The target was a DUF3846 domain-containing protein from Staphylococcaceae. Its site comprised an exposed β-strand edge, neighboring aromatic side chains and a largely hydrophobic C-terminal helix.

Target sequence: MSKFLIYDNEKLSLRSVTMKADKEFLKYAYKKLNCDLVEFTSLTPTIDIVADEEGLLKSPIDMNYIYDNETERIIYLTGKLLIVGFENGDVTGLTDEQIEYIKSNVKIDTLPISIFKSLI

Starting 69-residue minibinder: VLSLLERLRQLLRLDARRRNGGRARAHYRGRATAKDIEKLEAASRIAREAERTGDYESAKERIREILSS

Here is the predicted structure of the unmutated complex.
């Protein structure tokens, strides 16, 4: 069993999800994110965010920001997000330490893109 | 020093340029301070209120002021 976090940009919620050891990550991610292609974005050297690679082409109604206050870095991504452990090109389950890092240092929120687009 | 609003504008323009050379990208990366996050939080609250009430024009001006400060 591999433990991940999933962010639902419609419910504005971050929750735990699990993948059975015999499952393929890409098939799992496609189902969870409802997409056919994913992109990995590094949050830390060992934590990645997985999202629909084509999300911006699907007329998103909002934009998520992911802020790490320890590093003062921000990532903007659309749609649902999986947060996974990542090491040497492989997805790993999140450890308790990685989950605590996320809870302590990372803020995830969502901006209604239609309002921000009219400002831009 | 660029305001948060101008940095957001630059990120969206940069993405459009990347797409001209290939496929869409799912993400943008940048730097932000705790103060930038406070502004984003305030903007989000105002935007959600506007969706509930329908008062979009007042919300846009309030958000522009916050993100431009």
């Amino acid at each position: 069993m591999s433990k991940f976090l999933i962010y639902d940009n419609e419910k504005l919620s971050l929750r735990s999800v699990t993948m059975k050891a015999d499952k393929e990550f890409l098939k799992y991610a496609y189902k969870k994110l409802n997409c056919d292609l994913v992109e990995f974005t590094s949050l830390t050297p060992t934590i990645d965010i997985v999202a629909d690679e084509e999300g911006l082409l699907k007329s998103p109604i909002d934009m998520n920001y992911i802020y790490d206050n320890e590093t003062e870095r921000i990532i903007y991504l659309t749609g649902k997000l999986l947060i996974v452990g990542f090491e040497n090109g492989d997805v790993t389950g999140l450890t308790d330490e990685q989950i605590e890092y996320i809870k302590s240092n990372v803020k995830i929120d969502t901006l209604p893109i239609s309002i921000f687009k009219s400002l831009i | 020093v660029l305001s948060l609003l101008e940095r957001l504008r630059q990120l969206l323009r940069l993405d459009a340029r990347r797409r001209n050379g290939g496929r869409a990208r799912a993400h943008y990366r940048g730097r932000a301070t705790a103060k930038d996050i406070e502004k984003l939080e305030a903007a989000s609250r105002i935007a959600r209120e506007a969706e509930r009430t329908g008062d979009y024009e007042s919300a846009k001006e309030r958000i522009r002021e916050i993100l431009s400060s």

The binder paired a short strand with target Ile74 and Tyr76 and set three helices against the surrounding surface. All structures and effects on binding were computed, making them plausible estimates rather than measurements. Each candidate derived from the parent sequence, the best design at that point. Residues belong to the binder unless labelled as the target's.

## Candidate 1

The combination of p.Leu12Phe, p.Asp15Glu and p.Arg18Ala in the first helix outperformed the starting design in silico. Leu12 had contacted target Ile120, whereas the larger Phe12 also reached target Met63, Ile113 and Phe116. Position 15 lost its contact with target Leu56, and position 18 had no stable partner in either form. No mutation could be credited individually, and all three were carried forward.

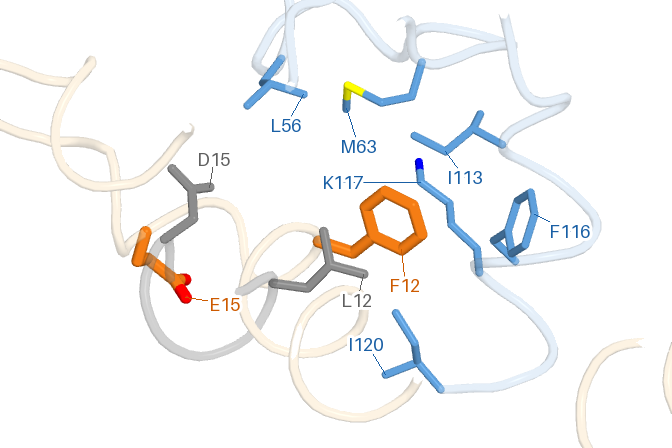
p.Leu12Phe and p.Asp15Glu (old side chains gray, new orange) with target Leu56, Met63, Ile113, Phe116 and Ile120 (blue). Throughout, dashed lines are the polar contacts of just the one model drawn; the text counts only contacts that most of the models share.

## Candidate 2

Predicted affinity was essentially unchanged by p.Ala50Gly in the second helix. Removing the methyl group ended a marginal contact with target Ile115, which apparently contributed little. The mutation was not kept.

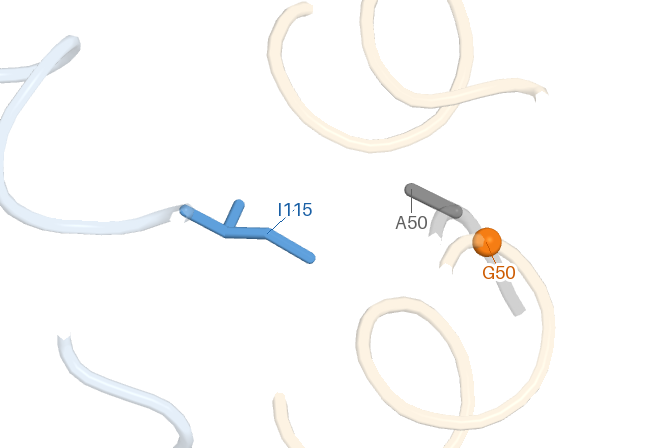
p.Ala50Gly beside target Ile115.

## Candidate 3

Together, p.Leu14Met, p.Gly30Met and p.Lys60Thr were strongly disfavored by the calculation. In the strand, Met30 retained the backbone hydrogen bond to target Ile74 and added contact with target Tyr76. Helical position 14 remained unengaged, and position 60 still met target Leu119. These contacts did not explain the loss, although a long side chain replacing glycine may have strained the strand pairing.

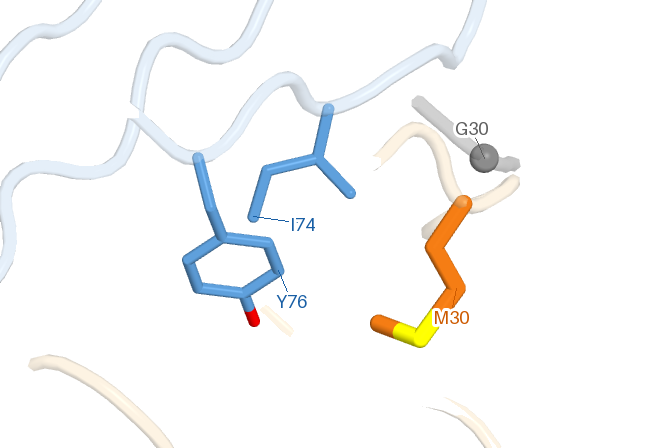
p.Gly30Met with target Ile74 and Tyr76.

## Candidate 4

With p.Leu8Pro, p.Arg25Glu and p.Arg64Lys, predicted affinity decreased. Position 8 lost its packing against target Tyr76 and Phe116, loop residue 25 left target Glu39, and Lys64 only grazed target Leu119, where arginine had rested. Proline may have distorted the first helix, and Glu25 may have been repelled by target Glu39, but the effects were not separated.

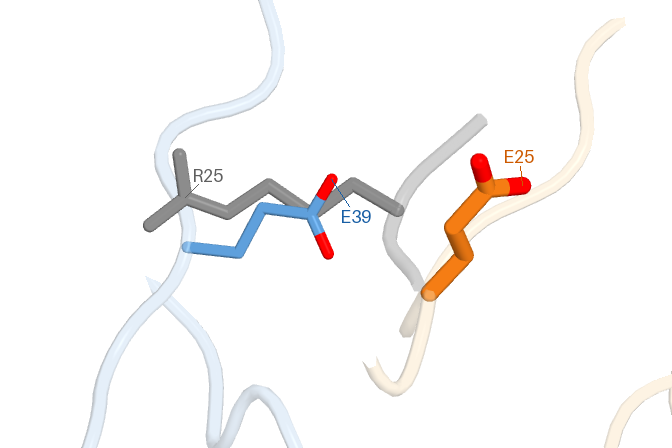
p.Arg25Glu near target Glu39, with the old binder superposed on the new pose.

## Candidate 5

The second-helix mutation p.Arg48Asp was computed to be highly unfavorable. Arg48 had formed a salt bridge with target Asp109, hydrogen-bonded to the backbone of target Thr110 and lain against target Leu12. The variant could not be placed reliably. Aspartate presumably lacked the necessary reach and brought negative charge toward an acidic partner.

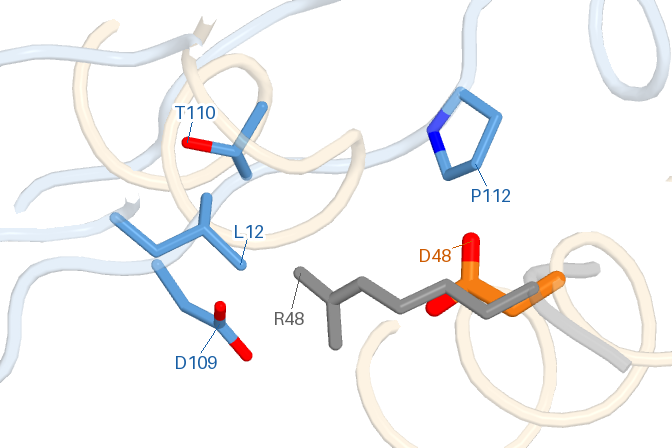
p.Arg48Asp superposed on the earlier pose, with target Leu12, Asp109, Thr110 and Pro112.

## Candidate 6

The p.Leu40Phe variant greatly underperformed the parent sequence in silico. Leu40, in the second helix, had rested against target Tyr65, and no dependable binding mode emerged with phenylalanine. The rigid ring may not have fitted the space occupied by leucine.

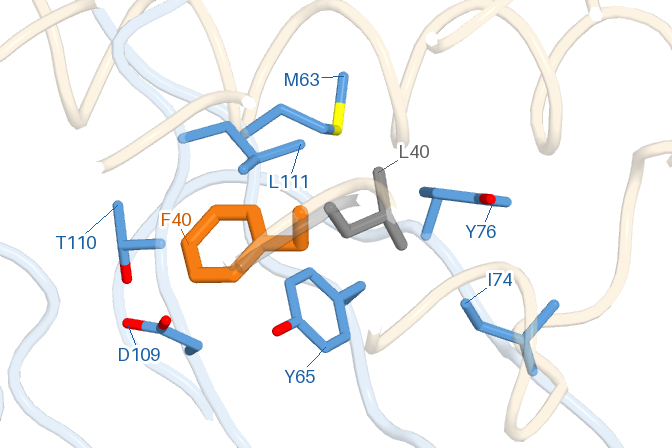
p.Leu40Phe overlaid on the earlier pose, among target residues including Tyr65, Ile74, Tyr76 and Leu111.

## Candidate 7

At the same position, p.Leu40Ile was expected to hurt binding severely. The complex again became uncertain, leaving the contact with target Tyr65 unresolved. Because isoleucine matches leucine in size but branches nearer the backbone, the two replacements suggested a requirement for leucine's shape.

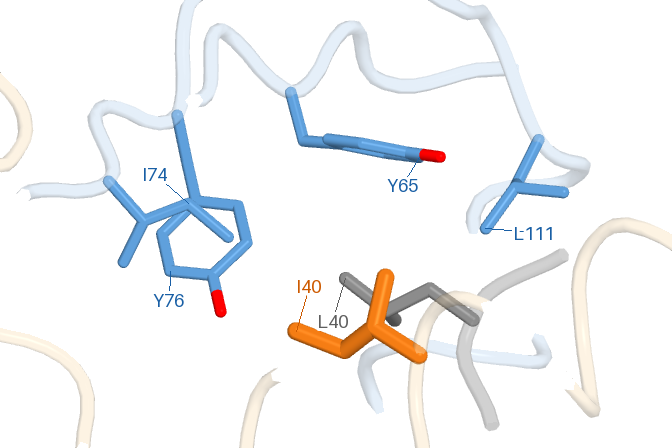
p.Leu40Ile with target Tyr65, Ile74, Tyr76 and Leu111.

## Candidate 8

The calculation was indifferent to p.Phe12Val, which was not adopted. Valine gave up the ring's contacts with target Met63, Ile113 and Phe116 and only brushed target Ile120. The aromatic packing thus appeared dispensable, cautioning against attributing the gain in candidate 1 to Phe12 alone.

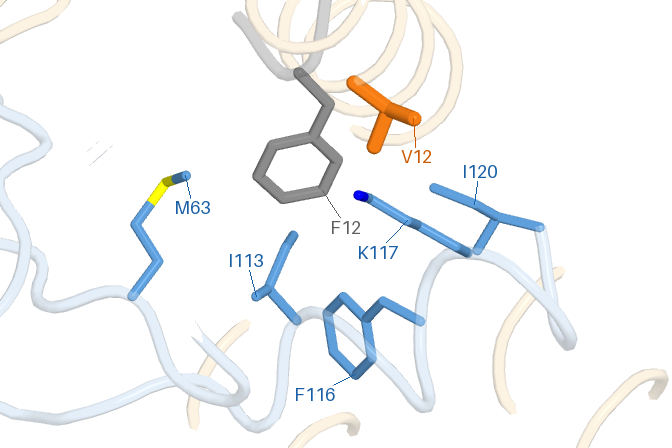
p.Phe12Val with target Met63, Ile113, Phe116, Lys117 and Ile120.

## Candidate 9

Introducing p.Gly30Val into the strand sharply decreased predicted affinity. Val30 kept the backbone bond to target Ile74 and also leaned on that residue. However, Ala32 lost its hydrogen bond to target Tyr67, and Ile37 left target Lys107. The added bulk may have displaced the adjoining segment.

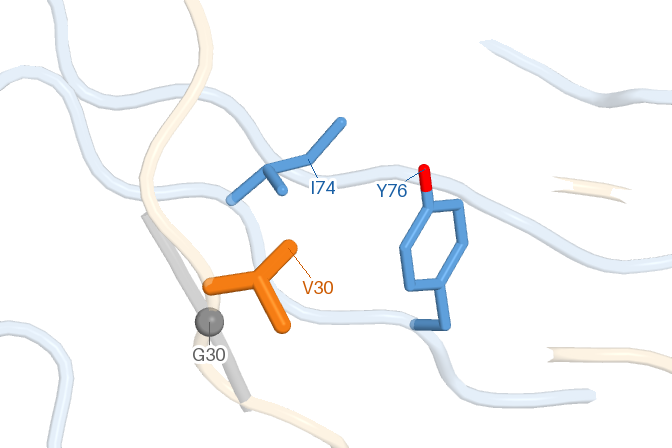
p.Gly30Val with target Ile74 and Tyr76.

## Candidate 10

In the third helix, p.Ile63Leu was heavily disfavored by the calculation. Ile63 had nestled against target Phe116 and Leu119, whereas the variant yielded no trustworthy arrangement. Since size and hydrophobicity were conserved, branching probably mattered, either at the interface or within the binder.

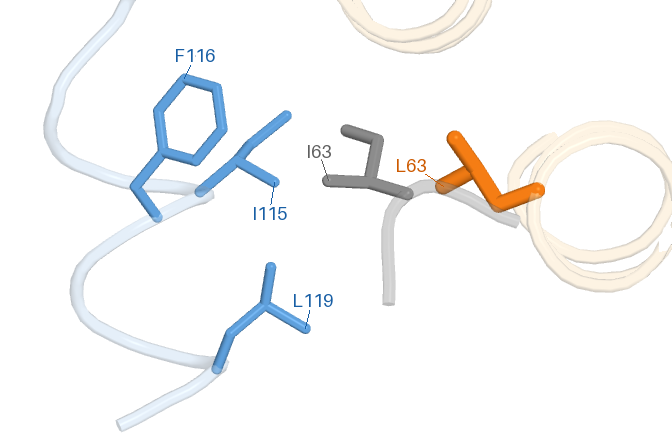
p.Ile63Leu mapped onto the earlier pose, with target Ile115, Phe116 and Leu119.

## Candidate 11

The second-helix variant p.Ala47Val performed on a par with the parent sequence in silico and was not retained. Valine preserved the contact with target Pro112 and extended to target Ile115 and Phe116. Meanwhile, Arg9 and Arg64 lost interactions with target Leu119, possibly offsetting the new packing.

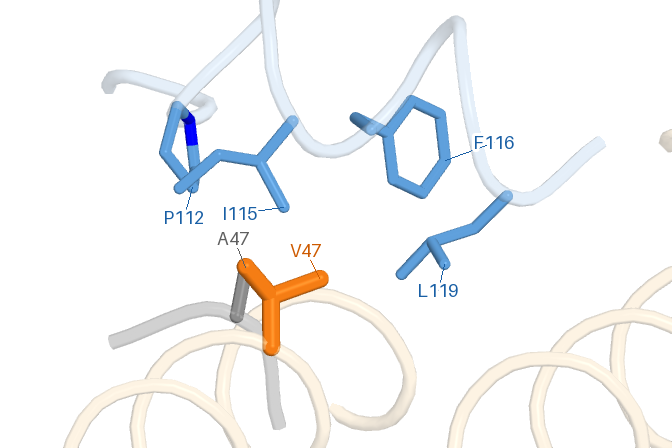
p.Ala47Val with target Pro112, Ile115, Phe116 and Leu119.

## Candidate 12

The first-helix mutation p.Ala16Glu was computed to be favorable and entered the parent sequence. Neither residue contacted the target consistently, so the benefit was presumably indirect. Phe12 gained contact with target Lys117, Arg29 with target Ile75, and the Ala34 backbone with target Tyr67, while Arg9 and Ile37 lost interactions with target Leu119 and Lys107, respectively. These shifts offered no clear cause.

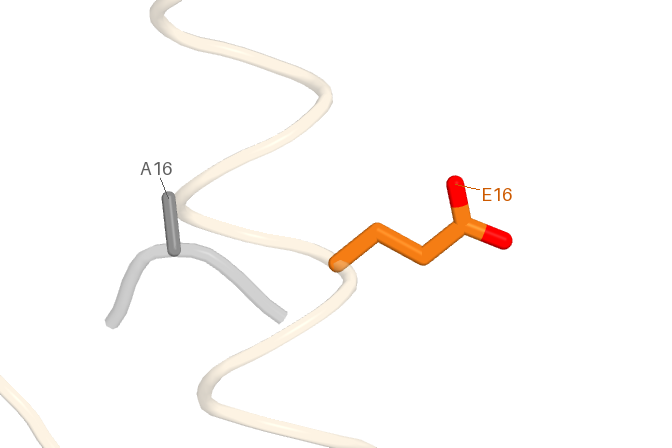
p.Ala16Glu, with the old binder superposed on the new pose and no target residue near enough to draw.

## Candidate 13

The loop variant p.Thr33Ile underperformed the updated parent sequence in silico. Both side chains merely skimmed target Tyr67 and Glu72. Elsewhere, despite some new contacts, Arg29 lost its interactions with target Ser42 and Ile75, and Arg64 its hydrogen bond to target Leu119. The polar threonine may have better supported the turn into the second helix.

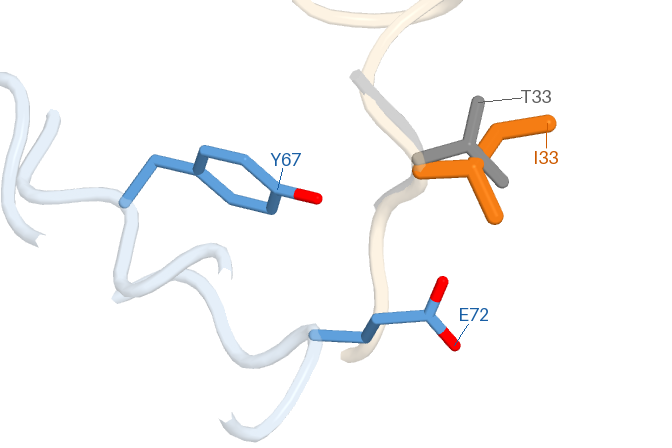
p.Thr33Ile near target Tyr67 and Glu72.

## Candidate 14

With p.Glu51Leu in the second helix, predicted affinity increased, and the mutation was carried forward. Both residues lay against target Ile115, but leucine probably suited this nonpolar neighbor better than a charged side chain did. Nearby, Ser44 gained a hydrogen bond to the backbone of target Thr110, and Arg48 gained contact with target Pro112.

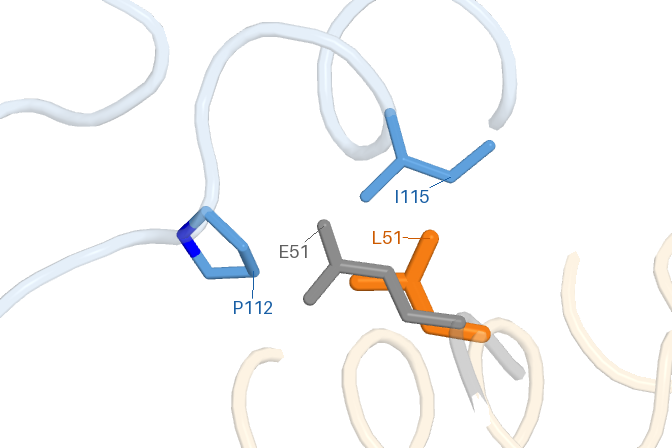
p.Glu51Leu with target Pro112 and Ile115.

## Candidate 15

The strand mutation p.Tyr28Thr was expected to hurt binding. Backbone pairing with target Tyr76 persisted, but side-chain packing against target Leu56 and Tyr76 disappeared. Threonine was probably too short to cover this surface.

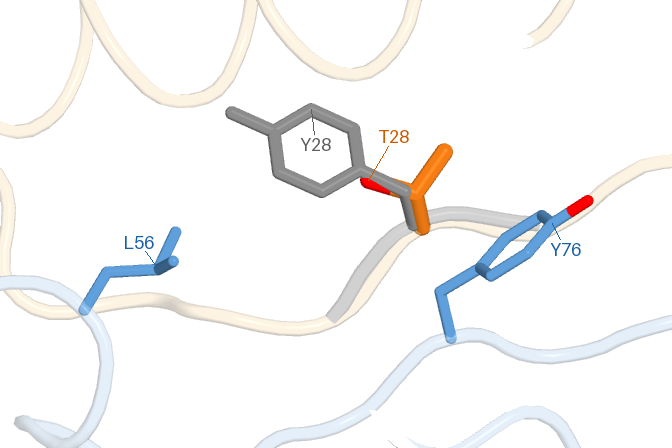
p.Tyr28Thr with target Leu56 and Tyr76.

## Candidate 16

Removing only the hydroxyl, through p.Tyr28Phe, was also computed to be unfavorable. Phenylalanine maintained the contacts with target Leu56 and Tyr76, although Arg19 left target Leu57 and Ser44 lost its bond to target Thr110. A ring alone therefore seemed insufficient, but no direct contact explained the hydroxyl's contribution.

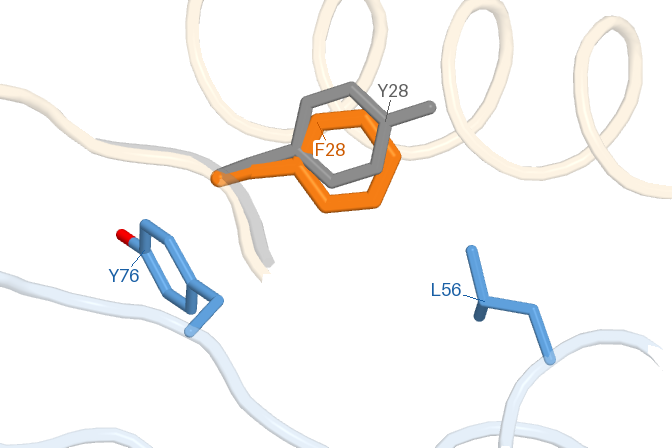
p.Tyr28Phe with target Leu56 and Tyr76.

## Candidate 17

Combining p.Leu11Ala, p.Tyr28Phe and p.Ile37Ala produced a large decrease in predicted affinity. Position 11 in the first helix lost target Tyr76, position 28 lost target Leu56, and position 37 in the second helix lost target Tyr65 while retaining target Tyr67. The drop exceeded that for p.Tyr28Phe alone, suggesting a further cost from one or both alanines, perhaps through poorer coverage of the target's aromatic rings.

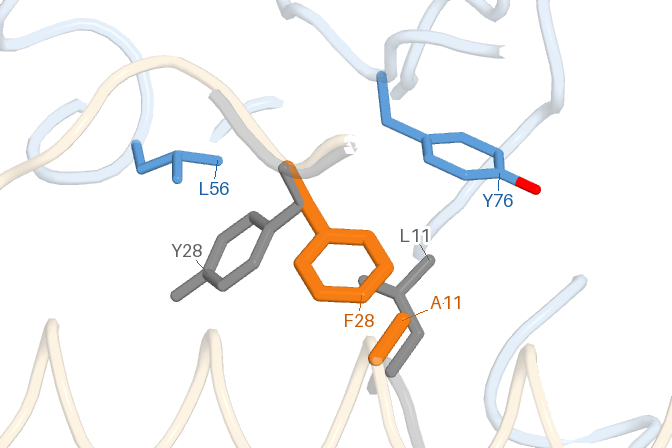
p.Tyr28Phe and p.Leu11Ala with target Leu56 and Tyr76.

## Candidate 18

Applied to the parent sequence now carrying Glu16 and Leu51, p.Gly30Val was again strongly disfavored by the calculation. The backbone bond to target Ile74 survived, while Leu67 lost contact with target Phe116. The lost contacts differed from those in candidate 9, so the common cause may have been a need for glycine's small size or backbone freedom.

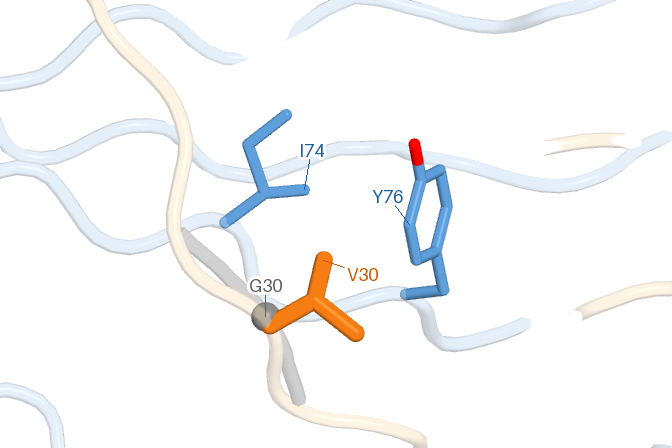
p.Gly30Val beside target Ile74 and Tyr76.

## Final design and interface preferences

Candidate 14 was the best design and far outperformed the starting sequence in silico, with a confidently predicted interface. It carried p.Leu12Phe, p.Asp15Glu, p.Ala16Glu, p.Arg18Ala and p.Glu51Leu.

Final sequence: VLSLLERLRQLFRLEERARNGGRARAHYRGRATAKDIEKLEAASRIAREALRTGDYESAKERIREILSS

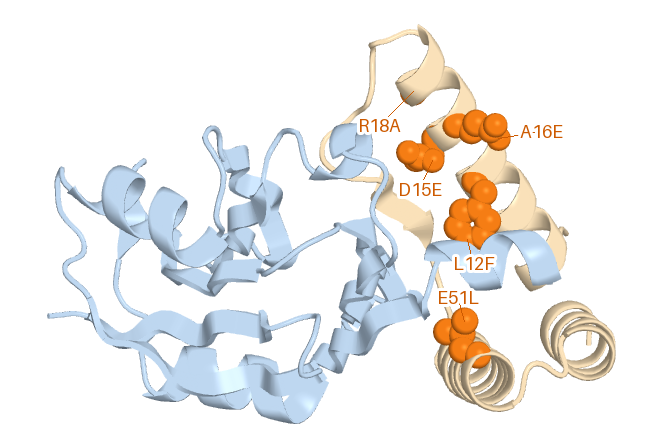
The final complex, with the target pale blue, the binder pale orange and side chains differing from the start as orange spheres.

The predictions favored a strand paired with target Ile74 and Tyr76, with tyrosine at binder position 28 and glycine at 30. Around it, they favored precisely shaped aliphatic residues, namely Leu40 against target Tyr65 and Leu111, and Ile63 against target Phe116 and Leu119. They also preferred a long, basic Arg48 reaching the backbone of target Thr110 and a nonpolar Leu51 beside target Ile115. Glu16 and Thr33 were preferred despite little direct contact, while support for hydrophobic Leu8, Leu11 and Ile37 came only from combined mutations.

Positions 12, 47 and 50 tolerated the single mutations tested. The calculations argued against added bulk at 30, an acidic residue at 48, and even conservative replacements at 28, 40 and 63.